# Substitutions in a minibinder against a DUF433 protein

The target was a bacterial protein containing a DUF433 domain. Its binding site combined loops, a helix bearing charged side chains, and a C-terminal region where aromatic and charged residues lay side by side.

Target sequence: MAKTSPVSVRLSPELLEEIEREARRTARPASRVIQSVLKEGVRMRRCPGIVFTAGPTGRRATVAGSGIDVWEVVRVYKSCKKDFAALSKALPQLSRPQLEAALYYYGCYPDEIEDRLKSEEESFNELSSRPFMQRFRV

Starting minibinder, 75 residues long: DILELLKKAYELAEKGEKSSYKSEDLGLEARYDGNSNYPHPYLYDAKTGKVFPLNFDERIQKILKKEIKKEEEEQ

Computed backbone of the complex, before any changes:
Amino acid sequence: MAKTSPVSVRLSPELLEEIEREARRTARPASRVIQSVLKEGVRMRRCPGIVFTAGPTGRRATVAGSGIDVWEVVRVYKSCKKDFAALSKALPQLSRPQLEAALYYYGCYPDEIEDRLKSEEESFNELSSRPFMQRFRV
Amino acid sequence: DILELLKKAYELAEKGEKSSYKSEDLGLEARYDGNSNYPHPYLYDAKTGKVFPLNFDERIQKILKKEIKKEEEEQ
């Protein structure tokens, strides 16, 4: 990152206390919390209908109100050869605006989503390679 | 038995409460966090900290459906 420049902001005591509380709750430095919140806030403003949720695989971009992550929509989309009509049929629980929101986020942040897809595939491959899983493969 | 562990994982999610089930033989634990932030079961390897998501993966679901049907025919 050859072009990092510091930016200074003055925080109200109330906001700083909220940030410090979050830092303690998550066992993270306050500066990391600030960076995370700013990044997510900017992304949510750019990409309506997307939120960020915590889980055992980390924080993920998720289609708001659905429990379905952006990377999950993109995985299905690719398996449908990027045919939106097929995607909609494969994920009937999601409305057209919800599917469009996920695909818009992917278009804005493709590296993040591709990295998540790779990580999820690696997890499946690792599990699938365990001896007790071999009986289920051809 | 991995089949029982996978079945248990989805059963935990069906109940909707935070819960887990450990398989000593496999060294894995089925988990469900019981909240709306991550509404899926997963497998967890406590020795390595590795998480194996089970987000209704069609590959896993296909295995379960086939093996459940096979067990029912044997009963």

All structures and outcomes described here were predicted by computation, and none was measured in an assay.

In the starting model, binder residues N37 to H40 lay against target P56, R60 and G67, while binder N55 and D57 met target E72 and R75. The binder's helices and several strand residues faced the target's C-terminal region. Each variant was compared with the working design, the best sequence up to that point, and its substitutions were kept only if it came out ahead.

## Variant 1: H40R, V51Y, R59K

With H40R, V51Y and R59K, the binder came out behind in the prediction. At loop position 40, arginine kept histidine's hydrogen bond to the backbone of target G67 and added a salt bridge to target E72, but brought positive charge near target R60. In helix 2, K59 lost arginine's salt bridge to target E121 and only grazed target F124. Binder Y51 rested on target P56, as valine had. The repulsion and lost contacts may have outweighed the new salt bridge.

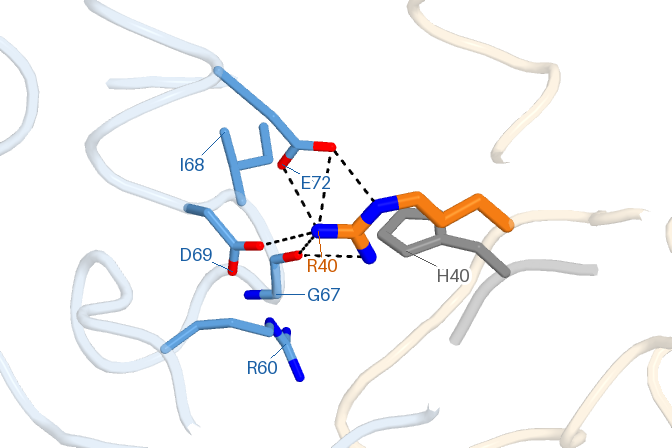
H40R, with the old side chain in gray, the new one in orange, and target residues including R60, G67 and E72 in blue. The close-ups each come from a single predicted structure, whose polar contacts are dashed; the text follows the consensus of the predictions, so the two can differ.

## Variant 2: N37D, Y38W, F52E

The calculation strongly disfavored N37D, Y38W and F52E, finding no reliable placement for the binder. Binder F52, on strand 4, had packed against target E126, L127 and R130, so glutamate would have replaced a nonpolar ring with negative charge beside another acid. The loop substitutions may also have disturbed contacts around target P56 and R60.

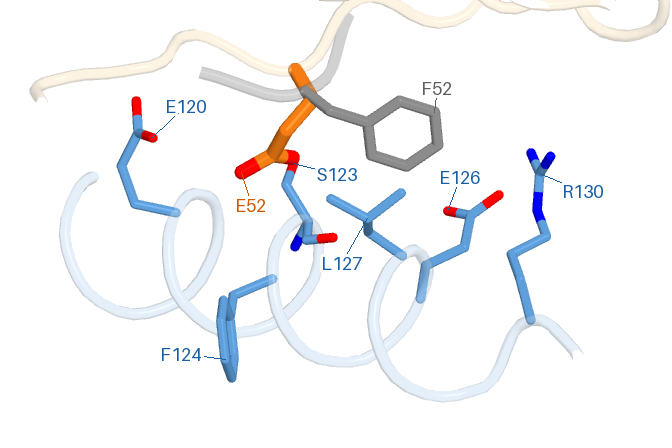
F52E laid onto the earlier design's pose, near target E126, L127 and R130.

## Variant 3: F52Y, D57N, E58P

The modelled interface improved greatly with F52Y, D57N and E58P, and this variant became the working design. Tyrosine retained a ring against target L127, reached target S123, and formed hydrogen bonds to target E126 and R130. A ring tipped with a hydroxyl plausibly suited this nonpolar patch with its charged rim.

Binder N57 exchanged a salt bridge with target R75 for simple packing. Binder P58 brushed that same arginine, where glutamate had made no steady contact, and may have stiffened the start of helix 2. The gain could not be assigned to any single substitution.

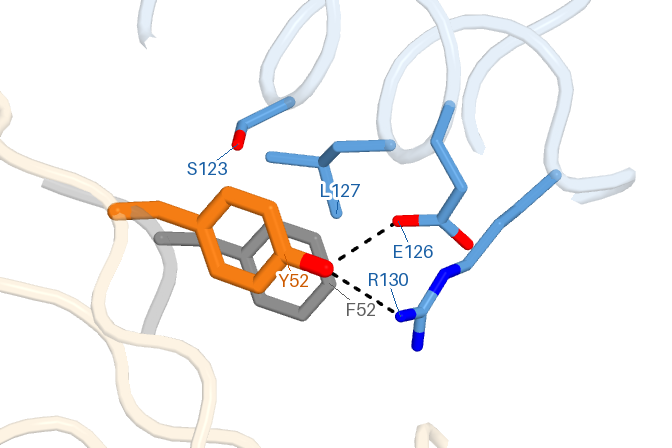
F52Y beside target S123, E126, L127 and R130.

## Variant 4: L26F, Y52K, R59S

L26F, Y52K and R59S left the binder far behind in the prediction, without a dependable bound structure. Lysine lacked the ring that had covered target L127 and may have been repelled by target R130. Serine was probably too short to reach target F124 and N125 as binder R59 had, while F26 added bulk where leucine had met target F132.

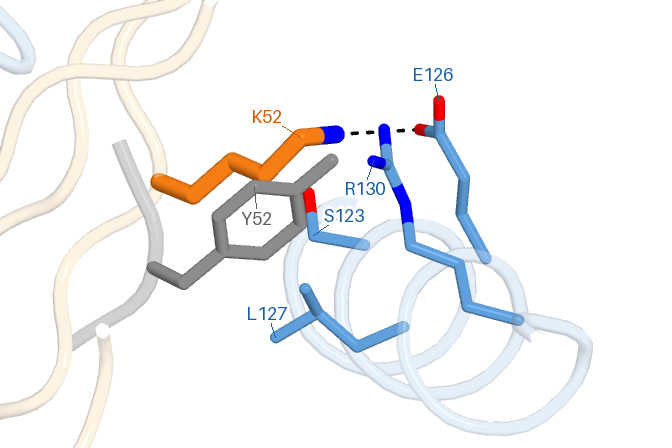
Y52K near target E126, L127 and R130.

## Variant 5: L3Y, K62R, I63P

The combination of L3Y, K62R and I63P was heavily disfavored by the calculation, and its docking was uncertain. Binder L3 and I63 had both leaned on target F136, whereas binder K62 had no steady partner. Proline lacks the backbone hydrogen needed within a helix, so I63P may have distorted helix 2.

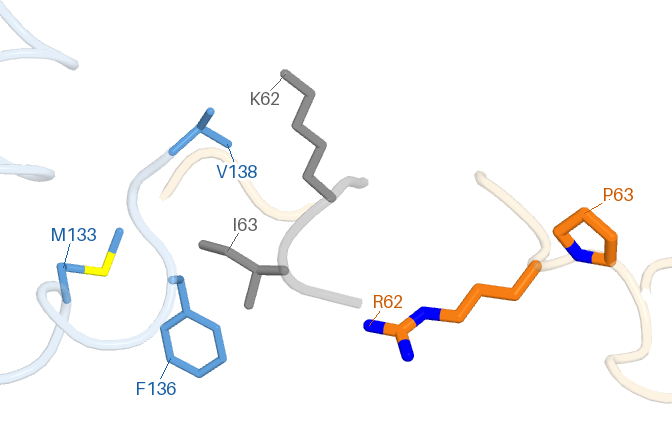
I63P and K62R laid onto the earlier design's pose, with target M133, F136 and V138.

## Variant 6: I2W, Y38I, F56P

After I2W, Y38I and F56P, the modelled interface deteriorated sharply, and no convincing complex emerged. Tryptophan may have been too large for the place of binder I2 among target F132, M133 and F136. The other substitutions removed the aromatic rings of binder Y38, which had met target P56, and binder F56, which had met target I68, L91 and Q93.

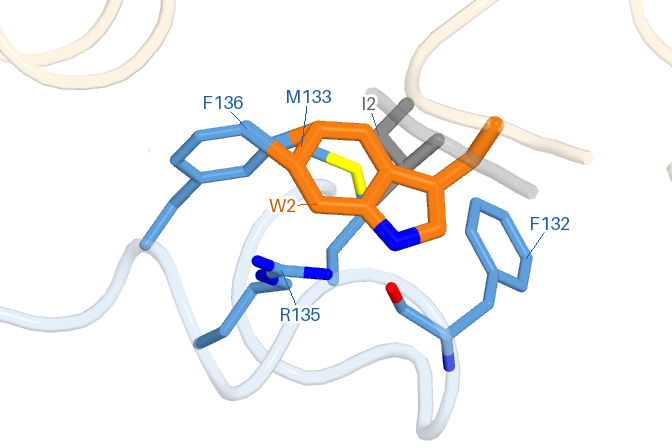
I2W beside target F132, M133 and F136.

## Variant 7: D33L, Y52D, N55Q

The variant carrying D33L, Y52D and N55Q came out far behind in the prediction and could not be placed with confidence. Aspartate at binder position 52 would have removed the ring and set an acid near target E126. Lengthening binder N55 may have upset its hydrogen bond to target E72. Binder D33 had only skimmed target P56.

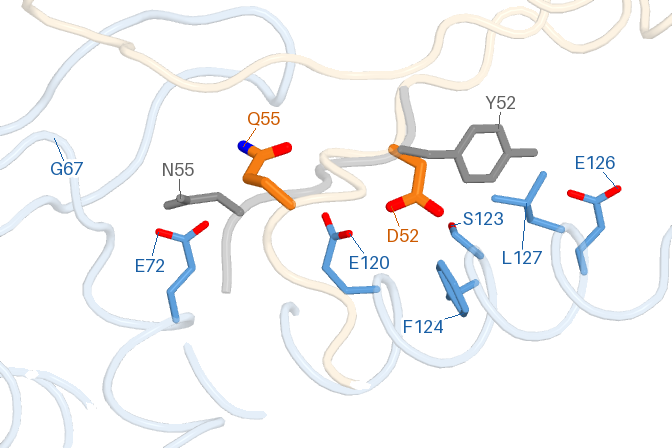
Y52D and N55Q laid onto the earlier design's pose, near target E72, E126 and L127.

## Variant 8: S36E, H40F, L54F

S36E, H40F and L54F were favored by the calculation and entered the working design. Binder F40 gave up histidine's hydrogen bond to the target backbone and packed against target G67 and I68, suggesting that this loop accepted a nonpolar partner well. Binder E36 made glancing contact with target G67, and position 54 still had no steady contact.

Nearby, binder N37 gained a hydrogen bond to the backbone of target A54, and binder Y38 gained one to target E72, although backbone hydrogen bonds to target R75 were lost. The benefit may therefore have involved the whole binder loop settling differently.

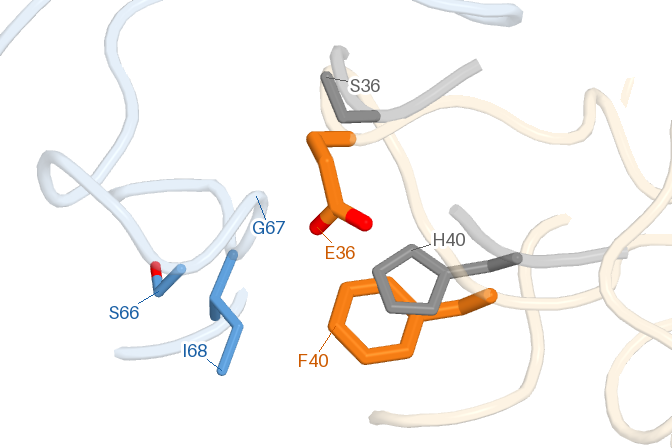
H40F and S36E beside target S66, G67 and I68.

## Variant 9: Y52L, P53L, E67L

With Y52L, P53L and E67L, the modelled interface deteriorated greatly. Binder L52 still packed against target S123 and L127 but could not hydrogen-bond to target E126 and R130. In helix 2, L67 traded a salt bridge with target R135 for packing against target R135 and F136. Binder L53 kept proline's partners, target T57 and W71. Nonpolar contact apparently did not make up for the lost polar bonds.

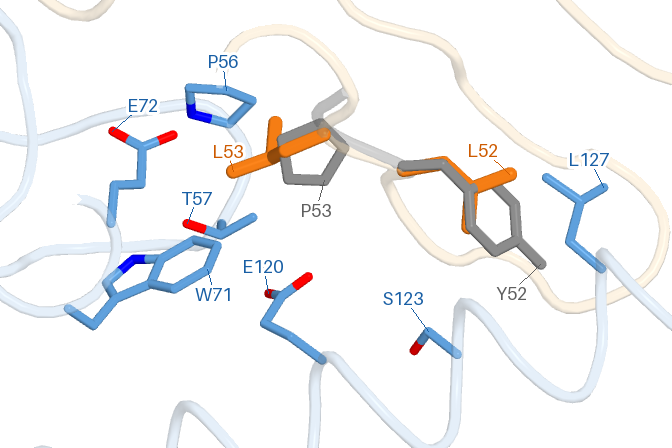
P53L and Y52L with target T57, W71, S123 and L127.

## Variant 10: D1I, D45N, I63H

The prediction put D1I, D45N and I63H far behind the working design and left the binding arrangement unresolved. On strand 3, neutral N45 could not preserve aspartate's salt bridge to target R130. Histidine was also more polar than binder I63, which had lain against target R135 and F136. Binder D1 had made only marginal contact.

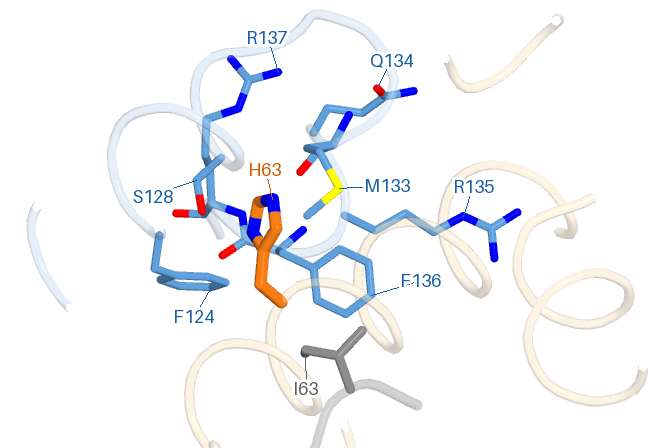
I63H laid onto the earlier design's pose, near target M133, R135 and F136.

## Variant 11: L3Q, L28Y, D33A

L3Q, L28Y and D33A were strongly disfavored by the calculation, which gave no trustworthy complex. Binder L3 had packed against target R135, and binder L28, on strand 2, against target F132. Making one leucine polar and the other bulkier may have disturbed these contacts or the binder's own fold.

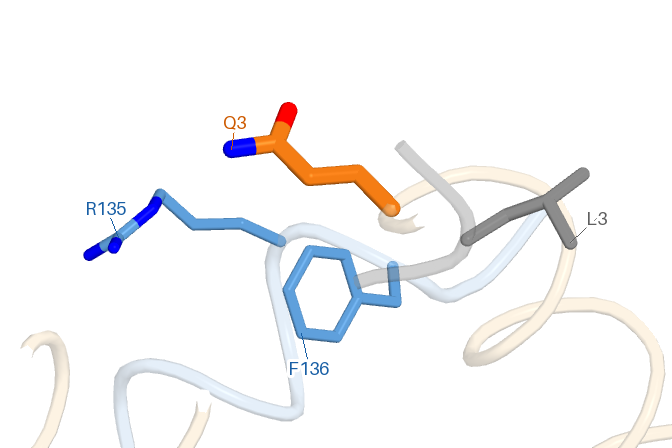
L3Q beside target R135 and F136.

## Variant 12: L26W, D45Y, N57Y

Introducing L26W, D45Y and N57Y made the modelled interface deteriorate severely, leaving the binder's position in doubt. Larger aromatic side chains replaced residues that had touched target F132, R130 and R75, respectively, so crowding was a plausible cause. D45Y also removed the charge that had paired with target R130.

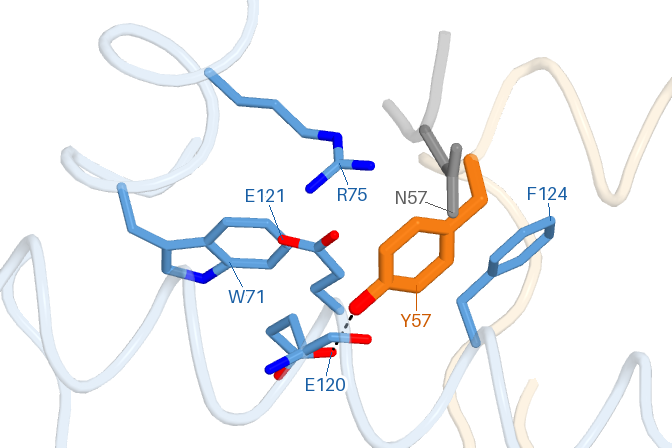
N57Y near target W71, R75 and F124.

## Variant 13: N37S, F40Q, Y52I

Together, N37S, F40Q and Y52I came out far behind in the prediction. Of tyrosine's partners, binder I52 retained only target L127. Binder S37 lost asparagine's hydrogen bonds to target A54 and R60, and binder Q40 replaced ring packing with a hydrogen bond to the backbone of target G67. Losses in both regions probably contributed.

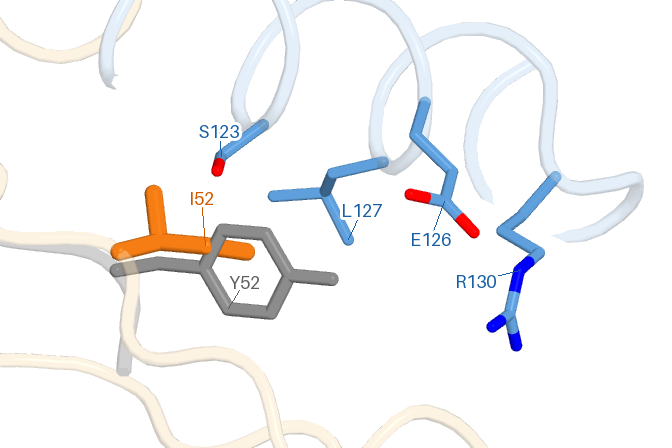
Y52I with target S123, E126, L127 and R130.

## Variant 14: L26Y, L28V, Y38R

The calculation disfavored L26Y, L28V and Y38R by a wide margin. Binder positions 26 and 28 still met target F132. Binder R38 formed salt bridges with target D69 and E72 and a hydrogen bond to the backbone of target G67, but it left target P56 and approached the like charge of target R60. Binder N37 also lost its bond to target A54, and binder P39 its packing against target G67. The new salt bridges may have come at the expense of the loop's fit.

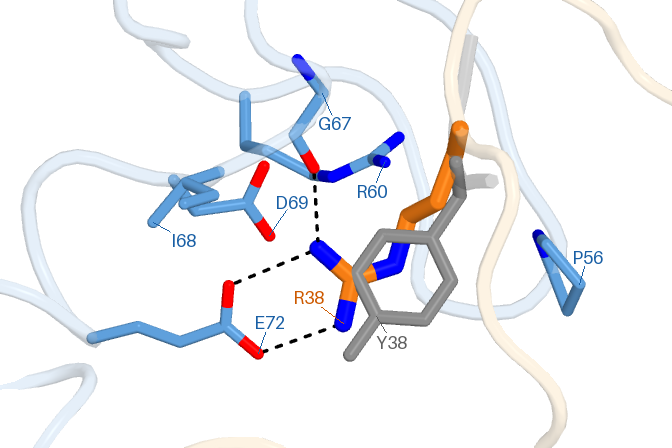
Y38R among target P56, R60, D69 and E72.

## Variant 15: P39Q, L64F, E67N

The modelled interface deteriorated with P39Q, L64F and E67N. Binder Q39 lost proline's contact with target G67, and binder F64 lost leucine's faint contact with target F136. Binder N67 packed against target F136 but gave up the salt bridge to target R135. New contacts from helix 2 to target N125 and V138 apparently did not compensate.

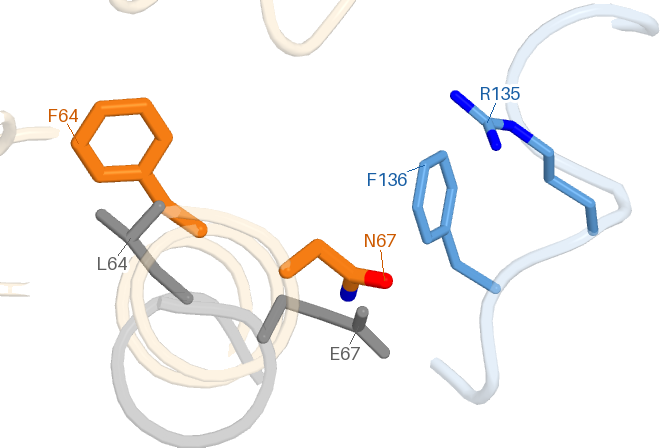
E67N and L64F near target R135 and F136.

## Variant 16: Y42G, K50R, R59M

With Y42G, K50R and R59M, the binder fell far behind in the prediction and had no well-defined position. Glycine removed a ring from against target P56 and may have destabilized strand 3. Methionine could not maintain the salt bridge from binder R59 to target E121. K50R was a conservative change at the edge of the interface.

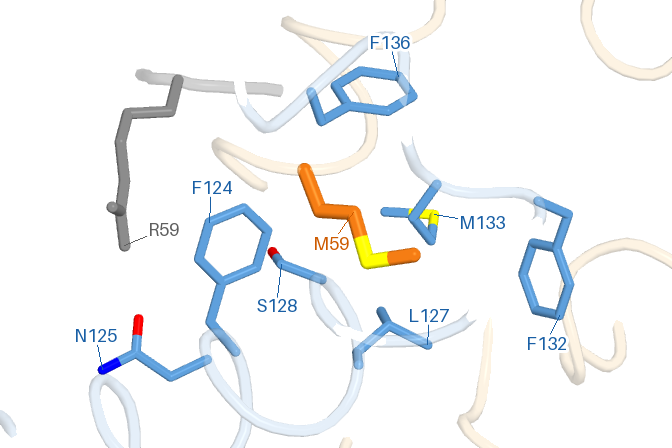
R59M laid onto the earlier design's pose, near target F124, N125 and M133.

## The resulting design

The best design was variant 8, which came out far ahead of the starting binder in the prediction. It carried F52Y, D57N and E58P together with S36E, H40F and L54F.

Final sequence: DILELLKKAYELAEKGEKSSYKSEDLGLEARYDGNENYPFPYLYDAKTGKVYPFNFNPRIQKILKKEIKKEEEEQ

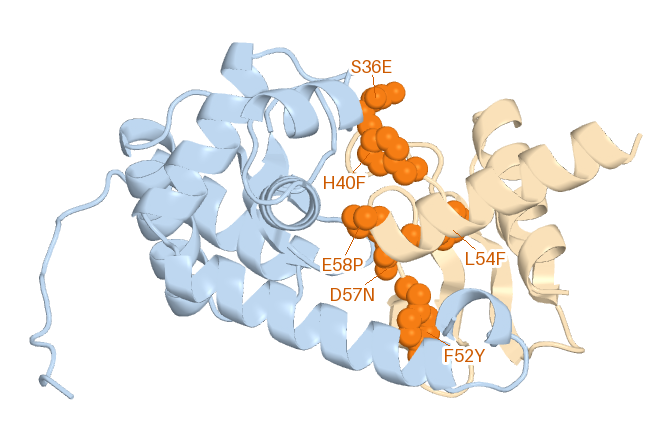
The final complex, with the target in pale blue, the binder in pale orange, and side chains that differ from the start as orange spheres.

## What the predictions favored for this target

Because substitutions were always made in groups, preferences at single positions remained inferences. The most consistent was tyrosine at binder position 52, with its ring against target L127 and hydrogen bonds to target E126 and R130. Every variant with a charged or aliphatic residue there was strongly disfavored.

Around target A54, P56, G67 and I68, the predictions favored a binder loop with a hydrogen-bonding N37 followed by the rings of Y38, P39 and F40. Binder F56, N57 and P58 offered uncharged packing around the target helix bearing E72 and R75. Target F132 and F136 were best covered by aliphatic side chains, namely binder I2, L26, L28, I60 and I63. Salt bridges bordered this patch, from binder D45, R59 and E67 to target R130, E121 and R135, respectively.

The calculations argued against placing arginine near target R60, putting bulkier aromatics against target F132, introducing proline in the middle of helix 2 or glycine in strand 3, and removing the charges that bordered the nonpolar patch.